Editing a nanobody against a UspA domain protein

The target was a UspA domain-containing protein from the plant order Ranunculales, and the sequence used may be just one domain of it. The site in question spanned helices, strands and loops, including the stretch near the C-terminus.

Target sequence: MEMTRKILVVVEEVEVARTALQWALHNLLRFGDLIILLHVFPSTRSRNKNKQRSLRLKGFQLALSFKDICDQVPDAKVEIVVREGDQDGRTIASTISEVSASDLVLGLHDRSFLHR

Starting nanobody (VHH): QVQLQESGGGLVQAGGSLRLSCTASGRTSSINVAGWFRQAPGKEREFVATVFVNLPITDYADSVKGRFTISRDNAKNTVYLQMNSLKPEDTAVYYCAAAKFGFGRRAEFYDYWGQGTQVTVSS

Predicted structure:
């Protein structure tokens, strides 16, 4: 039985993603909630293991910078998930299910990932 | 500022179908999520369904799963709720809602609301 509300927040290297996290902290977060910071890095065509490790590390470093924002809430519970995947939303959707998140927060601006 | 206009409500017999539409106008480029809530007399507004505008992500209340389908047509700034196998318990005012920063089942997450459309399911 899930006892903790989980808020999945998508982490990207854009200012609107940081704005979305700020909004969630002020408007959505309740005491005891778990914030899951998700970064999805792209698959590489070369399948170079060193490049994959570098992208994963950079994604983790980015997610850590978002975790610092979460320090506005001194007792906030924060976890980081870094995954390889496509930017079409399927990896985000599968992560929602895998972690049983009740909320998804993201800052997408002027970009479309829609499939018709 | 975003305005939402619902249509498609009405009276239908149990077991029937109805399709609601919600068209957004104004500064719609800031909207990432659209959804439906409903409110029966004497009850609190409850979540029905939500969809991301730009991602293939949906969510449904347990009470409507398998019967209702949310979809969107972004070229028309329109979200649809296809309601099948309707029950008297589905009788409510249905509200379209939209949000800037993602989705959730809580009403306070949604920034913009329509005026509502009545759906009445007779037995």
């Amino acid at each position: 039985m899930e006892m903790t509300r989980k808020i999945l927040v998508v982490v990207e290297e854009v200012e609107v993603a940081r704005t979305a996290l700020q909004w969630a902290l002020h408007n959505l977060l309740r005491f005891g909630d778990l914030i899951i910071l998700l970064h999805v890095f792209p698959s590489t065509r070369s399948r170079n293991k060193n490049k994959q490790r570098s992208l994963r590390l950079k994604g983790f470093q980015l997610a850590l910078s978002f975790k610092d924002i979460c320090d506005q809430v001194p007792d906030a519970k924060v976890e980081i998930v870094v995954r390889e995947g496509d930017q079409d939303g399927r990896t985000i959707a599968s992560t929602i299910s895998e972690v049983s998140a009740s909320d998804l927060v993201l800052g997408l601006h002027d970009r479309s990932f829609l499939h018709r | 500022q975003v305005q939402l206009q619902e249509s498609g409500g009405g009276l239908v017999q149990a077991g029937g179908s109805l399709r609601l539409s919600c068209t957004a106008s104004g500064r719609t480029s800031s909207i990432n999520v659209a959804g439906w809530f409903r409110q029966a007399p004497g009850k609190e507004r409850e979540f029905v369904a939500t969809v991301f505008v730009n991602l293939p992500i949906t969510d449904y209340a347990d009470s409507v799963k398998g019967r209702f389908t949310i979809s969107r047509d972004n070229a028309k700034n329109t979200v649809y709720l296809q309601m099948n196998s309707l029950k008297p318990e589905d009788t409510a005012v249905y509200y379209c809602a939209a949000a800037k920063f993602g989705f959730g089942r809580r009403a306070e997450f949604y920034d913009y609301w329509g005026q509502g459309t009545q759906v009445t399911v007779s037995s």

No experiment was done: every structure and every effect on binding here was computed. Residues are numbered sequentially along each chain, not by an antibody scheme, and all edits were to the nanobody.

Candidate 1. Ile57Val + Glu108Asp shortened one side chain in CDR2 and another in CDR3. The starting design had no reliable pose, so the old residues had no known partners. The predicted effect was negative. The candidate had no reliable pose either, leaving the drop unexplained.

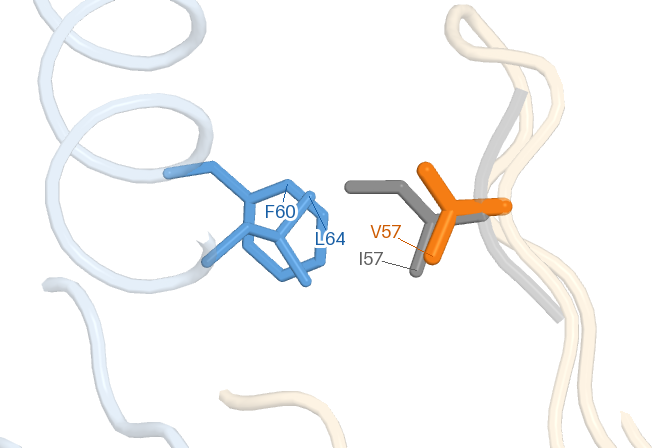
Ile57Val near target Phe60 and Leu64, with the old binder laid onto the new pose (old side chain gray, new orange, target blue). Each close-up shows one of several predicted models, with close polar atoms joined by dashes; a bond that most other predictions lack is treated as absent in the text.

Candidate 2. Pro56Ser + Gly102Lys replaced a rigid CDR2 residue and a flexible CDR3 residue, again without known contacts. This was predicted to bind worse than the start. Its placement remained uncertain, so no structural reason could be given.

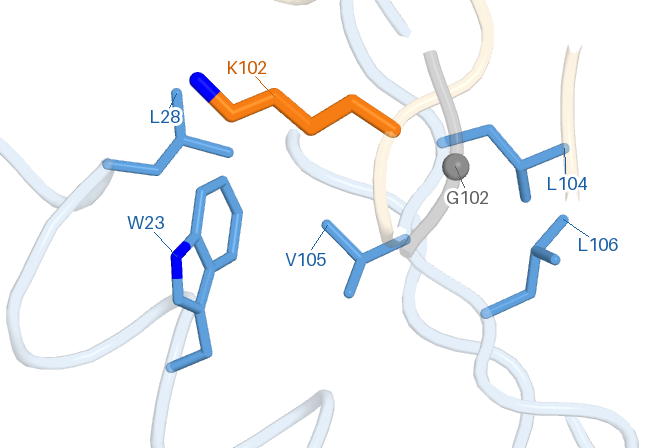
Gly102Lys with target Trp23, Leu28 and Leu104 to Leu106.

Candidate 3. Phe101Tyr + Phe103Ile changed two CDR3 aromatics, neither with established partners. Predicted binding improved greatly, making this the best design so far. A credible pose emerged: Tyr101 lay against target Thr19, Ala20 and Trp23, while the backbones of Tyr101 and Ile103 hydrogen-bonded to those of target Leu106 and Leu104, respectively. This suggested strand-like pairing, which isoleucine tends to suit, though neither edit was tested alone.

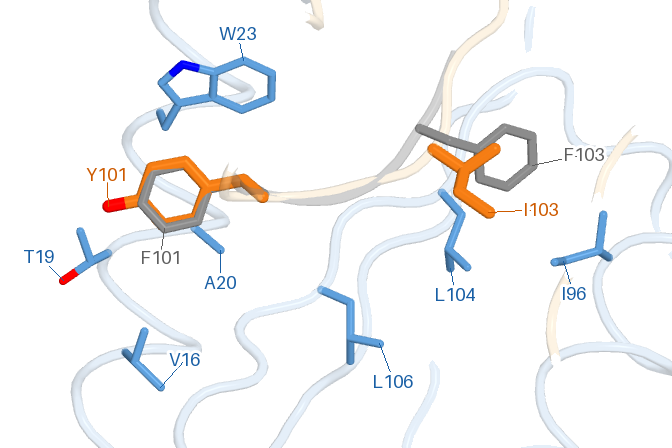
Phe101Tyr + Phe103Ile with target Thr19, Ala20, Trp23, Leu104 and Leu106.

Candidate 4. Arg105His + Arg106Met removed two CDR3 charges. Arg105 had grazed target Asp103, while Arg106 had formed a salt bridge with it, resting on target Arg5 and near the like-charged Arg30. The candidate was predicted to bind worse. It docked differently, with both new residues on target Arg56 and Met106 also on Arg53. The lost salt bridge may have helped hold the earlier pose.

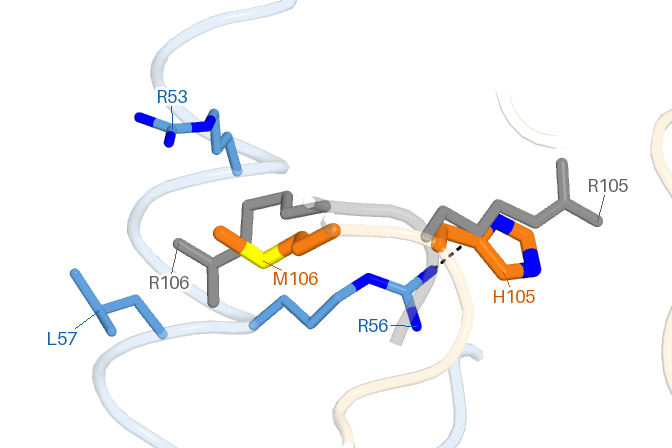
Arg105His + Arg106Met with target Arg53 and Arg56, the old binder laid onto the new pose.

Candidate 5. Leu55Thr + Arg105Tyr altered a CDR2 leucine that sat against target Phe113 and the arginine that brushed target Asp103. The predicted effect was strongly negative, and no dependable pose remained. Threonine offers less hydrophobic surface than leucine, but the tyrosine could equally have been responsible.

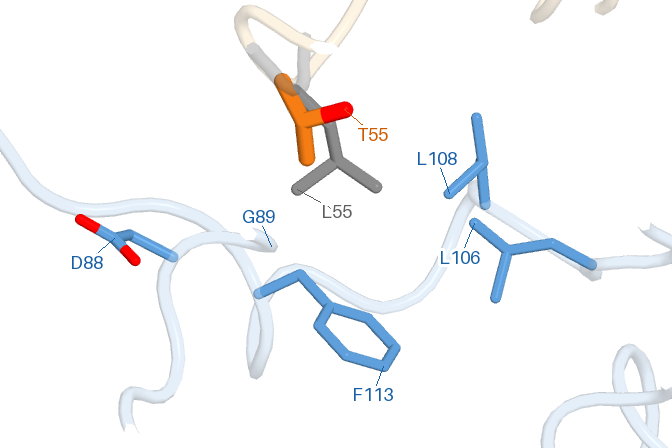
Leu55Thr near target Leu106, Leu108 and Phe113, with the variant laid onto the earlier pose.

Candidate 6. Ser30Asn + Tyr101Leu changed a CDR1 serine with no stable contact and the tyrosine lying on target Thr19, Ala20 and Trp23. Predicted binding fell sharply, and the pose became uncertain. Leucine probably could not replace a flat ring against that helix.

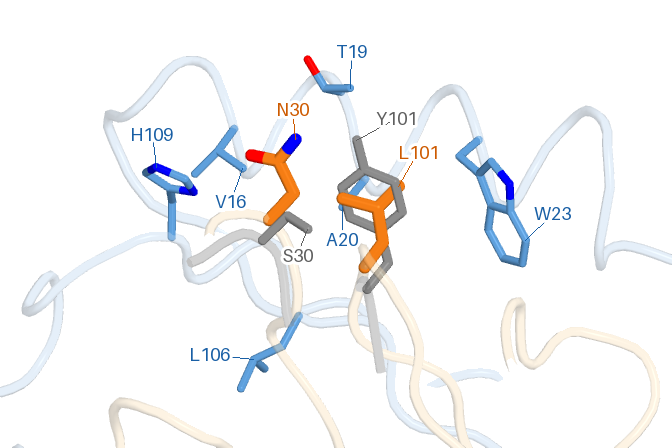
Ser30Asn + Tyr101Leu with target Thr19, Ala20, Trp23 and His109.

Candidate 7. Ile57Thr + Ile103Arg made two isoleucines polar. Ile57 had leaned on target Ile92 and Leu104, and Ile103 had paired with the Leu104 backbone. The result was predicted to bind far worse and could not be placed reliably. Both edits plausibly clashed with the nonpolar character of that patch.

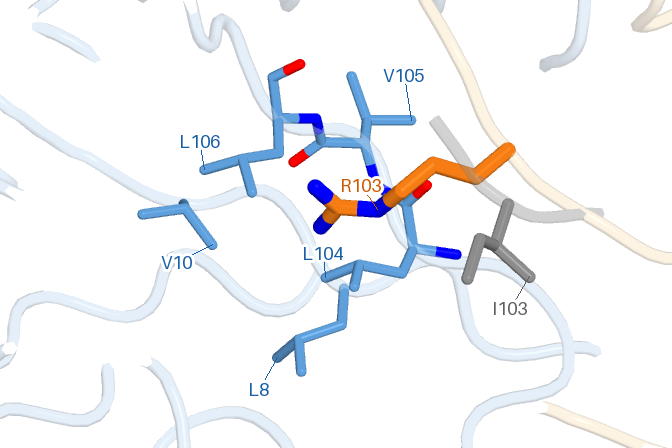
Ile103Arg near target Leu104 to Leu106, with the variant laid onto the earlier pose.

Candidate 8. Ser30Val + Leu55Thr + Pro56Thr + Phe109Met touched all three CDRs. Ser30 had been free, Leu55 had met target Phe113, Pro56 had skimmed target Asp88, and Phe109 had nestled against target Trp23, Leu28 and Asp103. The predicted effect was large and negative. Met109 kept those partners, but the threonines only brushed target Asp88 and Arg90, so the cost may have lain in CDR2.

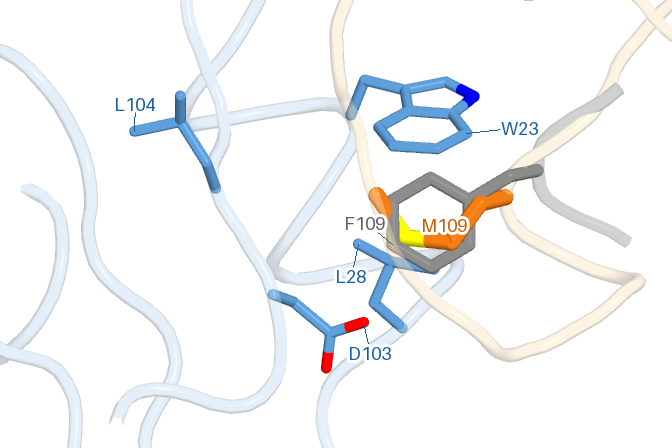
Phe109Met with target Trp23, Leu28, Asp103 and Leu104.

Candidate 9. Phe52Met + Tyr101Phe replaced the CDR2 ring covering target Leu104, Leu106 and Leu108 and removed the hydroxyl from the tyrosine on the Trp23 helix. This was predicted to bind worse. Met52 reached only Leu106, and Phe101 lost target Thr19 and the backbone bond. Either loss could have outweighed a new contact between binder Arg106 and target Leu28.

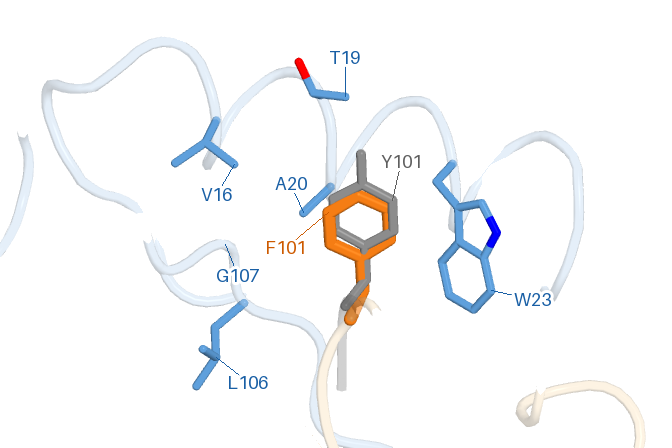
Tyr101Phe with target Thr19, Ala20, Trp23 and Leu106.

Candidate 10. Ser29Asp + Pro56Lys put charges where the old residues had lightly touched target His109 and Asp88, respectively. The predicted effect was negative. Lys56 gained a salt bridge and a backbone bond with Asp88, and Asp29 grazed target Arg116, but binder Tyr101 lost its backbone bond to target Leu106. The peripheral gains apparently did not make up for weaker central pairing.

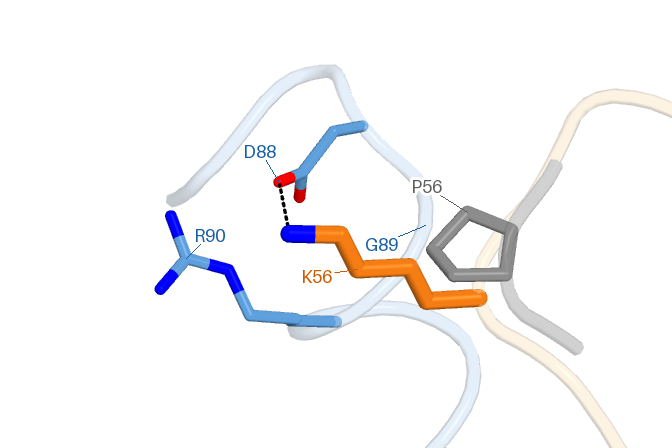
Pro56Lys with target Asp88, Gly89 and Arg90.

Candidate 11. Ile103Phe + Arg105Ala restored the original ring at the residue paired with target Leu104 and trimmed the arginine beside target Asp103. It was predicted to bind much worse. Like the start, it lacked a trustworthy pose, hinting that isoleucine mattered, although the alanine confounded the comparison.

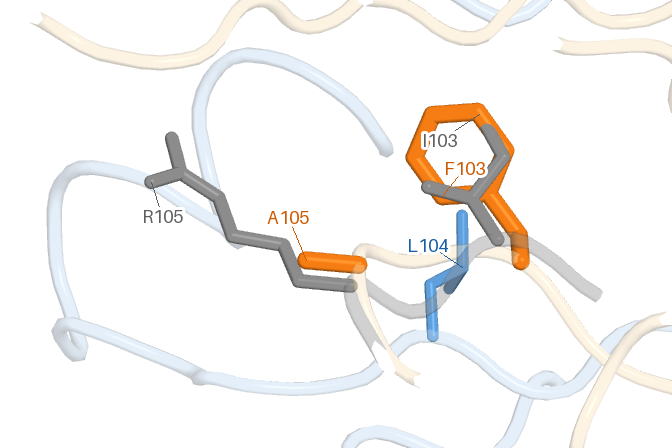
Ile103Phe + Arg105Ala near target Leu104, with the variant laid onto the earlier pose.

Candidate 12. Ser30Arg + Phe109Ser enlarged the uninvolved CDR1 serine and removed the ring on target Trp23, Leu28 and Asp103. Predicted binding dropped steeply. The pose shifted, Arg30 just reached target Leu108, and Ser109 scarcely met Trp23 and Leu28. Serine was probably too small and polar to cover them.

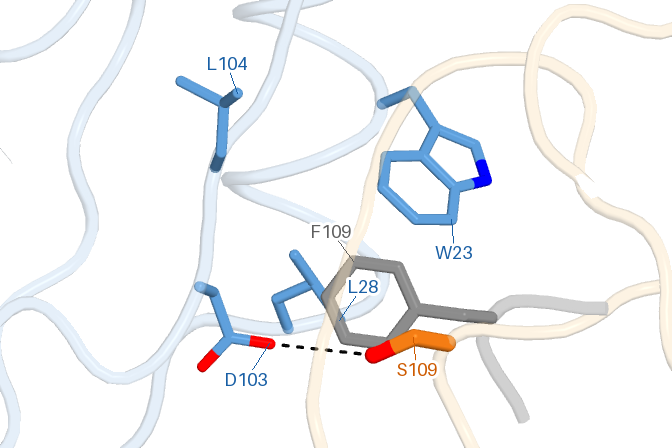
Phe109Ser with target Trp23, Leu28, Asp103 and Leu104.

Candidate 13. Leu55Phe + Ile103Lys + Arg105His + Phe109Ile changed residues that had contacted, in order, target Phe113, Leu104, Asp103 and the Trp23/Leu28 patch. The predicted effect was strongly negative, with no reliable pose. The lysine echoed the charge introduced in candidate 7, but no single edit could be blamed.

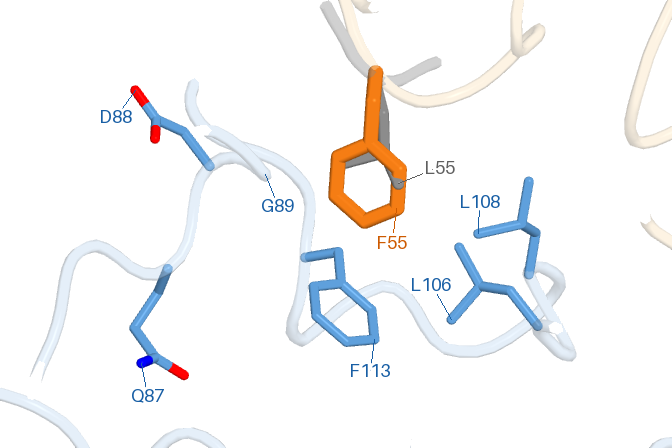
Leu55Phe near target Asp88, Leu106 and Phe113, with the variant laid onto the earlier pose.

Candidate 14. Val33Ser + Ala34Met + Phe109Met + Asp111Gln changed two CDR1 and two CDR3 residues. Only Phe109 had held steady contacts, with target Trp23, Leu28 and Asp103. This was predicted to bind far better and replaced candidate 3 as the best design so far. Met109 kept those contacts, Gln111 brushed Trp23, and Ser33 and Met34 stayed off the target. Binder Asn32 gained a hydrogen bond to the target Leu106 backbone, and binder Ile103 and Arg106 settled against target Leu104 and Leu28, while CDR2 lost some packing. The loops may have been reseated; Met109, also present in candidate 8, could not take the credit alone.

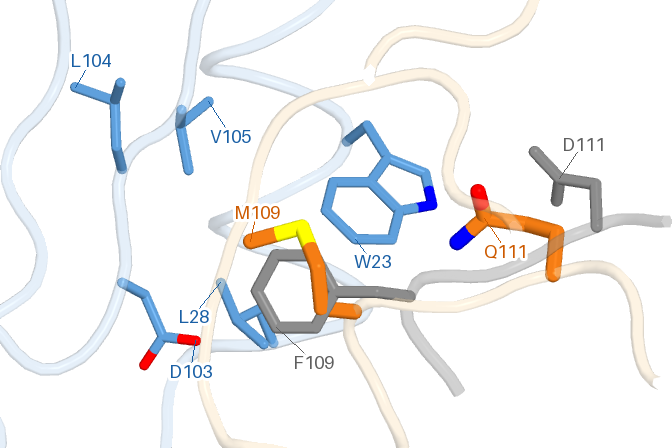
Phe109Met + Asp111Gln with target Trp23, Leu28 and Asp103.

Candidate 15. Gly104Arg + Arg106Ser moved an arginine along CDR3. Gly104 had skimmed target Ser102 and Asp103. Arg106 had bridged to target Asp33 and Asp103, lain against Arg5 and Leu28, and bonded to the Leu28 backbone. The predicted effect was heavily negative. Arg104 took up the Asp103 bridge, still close to target Arg5 and Arg30, while Ser106 held nothing. The charge's exact position seemed to matter.

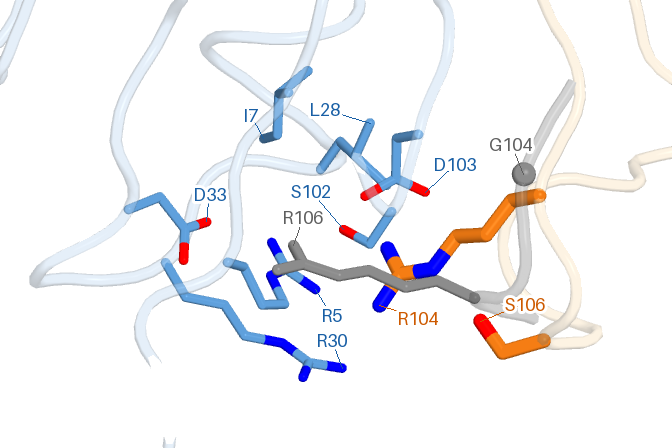
Gly104Arg + Arg106Ser with target Arg5, Leu28, Arg30, Asp33 and Asp103.

Candidate 16. Tyr101Gly + Gln111Asp removed the ring on target Ala20 and Trp23 and reverted the glutamine at the edge of Trp23. The candidate was predicted to bind far worse, and its pose was uncertain. Glycine likely sacrificed packing and loosened the backbone that had paired with target Leu106.

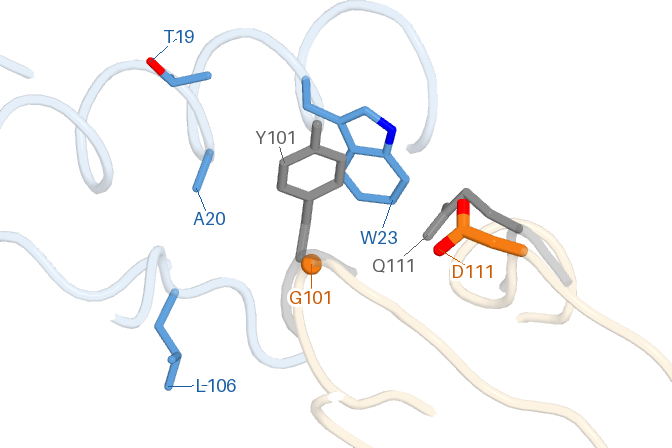
Tyr101Gly + Gln111Asp with target Thr19, Ala20, Trp23 and Leu106.

Candidate 17. Ile31Leu + Asn32Thr + Leu55Gln + Gly102Ser spanned all three CDRs. Ile31 and Asn32 had met target Leu108, with Asn32 also bonding to the Leu106 backbone. Leu55 had lightly touched target Asp88, Gly89, Ile92 and Leu106, and Gly102 target Leu104 to Leu106. Predicted binding suffered greatly. Thr32 rested on Leu106 without the bond, and Gln55 grazed target Asp88 and Leu114. Ser102 pressed on target Trp23 and Val105 while binder Met109 lost Trp23, suggesting crowding.

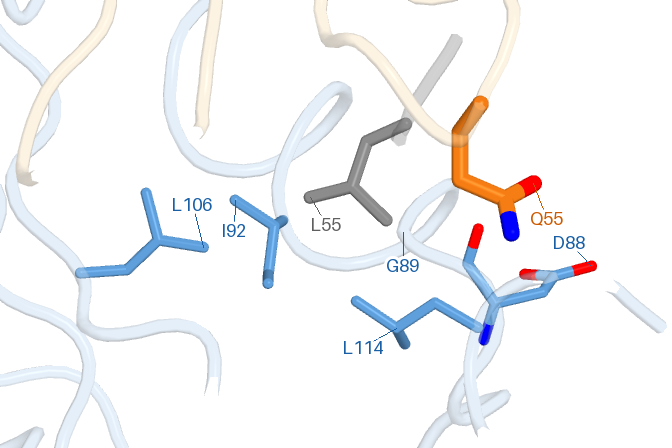
Leu55Gln with target Asp88, Gly89, Ile92, Leu106 and Leu114.

Candidate 18. Asn32Ala + Lys100Val removed the amide that bonded to target Leu106 and lay on Leu108, along with a CDR3 lysine lacking stable contacts. The predicted effect was positive, and both edits were kept. Ala32 still met Leu108, and Val100 brushed both leucines. Binder Phe52 gained target Leu104 and Leu114, and binder Asn54 bonded to the Leu114 backbone. Small nonpolar side chains probably suited this leucine-rich surface, and the Asn32 bond appeared dispensable.

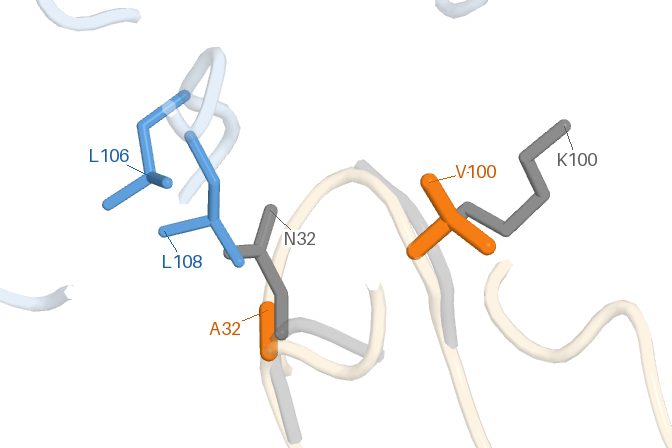
Asn32Ala + Lys100Val with target Leu106 and Leu108.

Candidate 18 was the best overall, with a confidently modelled interface and far better predicted binding than the start. It carried Asn32Ala + Val33Ser + Ala34Met + Lys100Val + Phe101Tyr + Phe103Ile + Phe109Met + Asp111Gln.

Final sequence: QVQLQESGGGLVQAGGSLRLSCTASGRTSSIASMGWFRQAPGKEREFVATVFVNLPITDYADSVKGRFTISRDNAKNTVYLQMNSLKPEDTAVYYCAAAVYGIGRRAEMYQYWGQGTQVTVSS

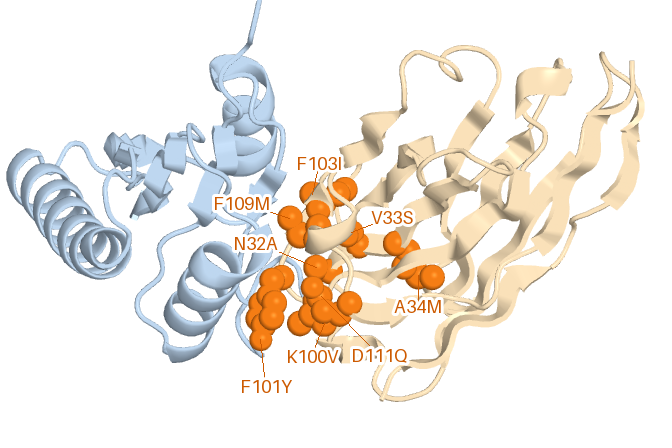
The final complex, target pale blue and binder pale orange, with side chains that differ from the start as orange spheres.

The predictions favored a CDR3 that paired its backbone with target Leu104 and Leu106, using isoleucine at binder position 103 and tyrosine at 101, whose ring lay on target Thr19, Ala20 and Trp23. They also favored a sizeable hydrophobic residue at binder 109 over target Trp23 and Leu28, with Gln111 alongside. At the charged edge, binder Arg106 bridged to target Asp33 and binder Glu108 to target Arg30. Binder Phe52, Leu55 and small nonpolar residues at 32 and 100 covered the target's Leu104, Leu106, Leu108 and Leu114, with binder Ile57 on target Ala93.

Since edits always came in groups, the warnings are inferences. On the binder, the predictions argued against losing Tyr101 or Arg106, placing a charge or ring at 103, putting polar residues at 55, 57 or 109, enlarging Gly102, and trading central backbone pairing for a peripheral salt bridge.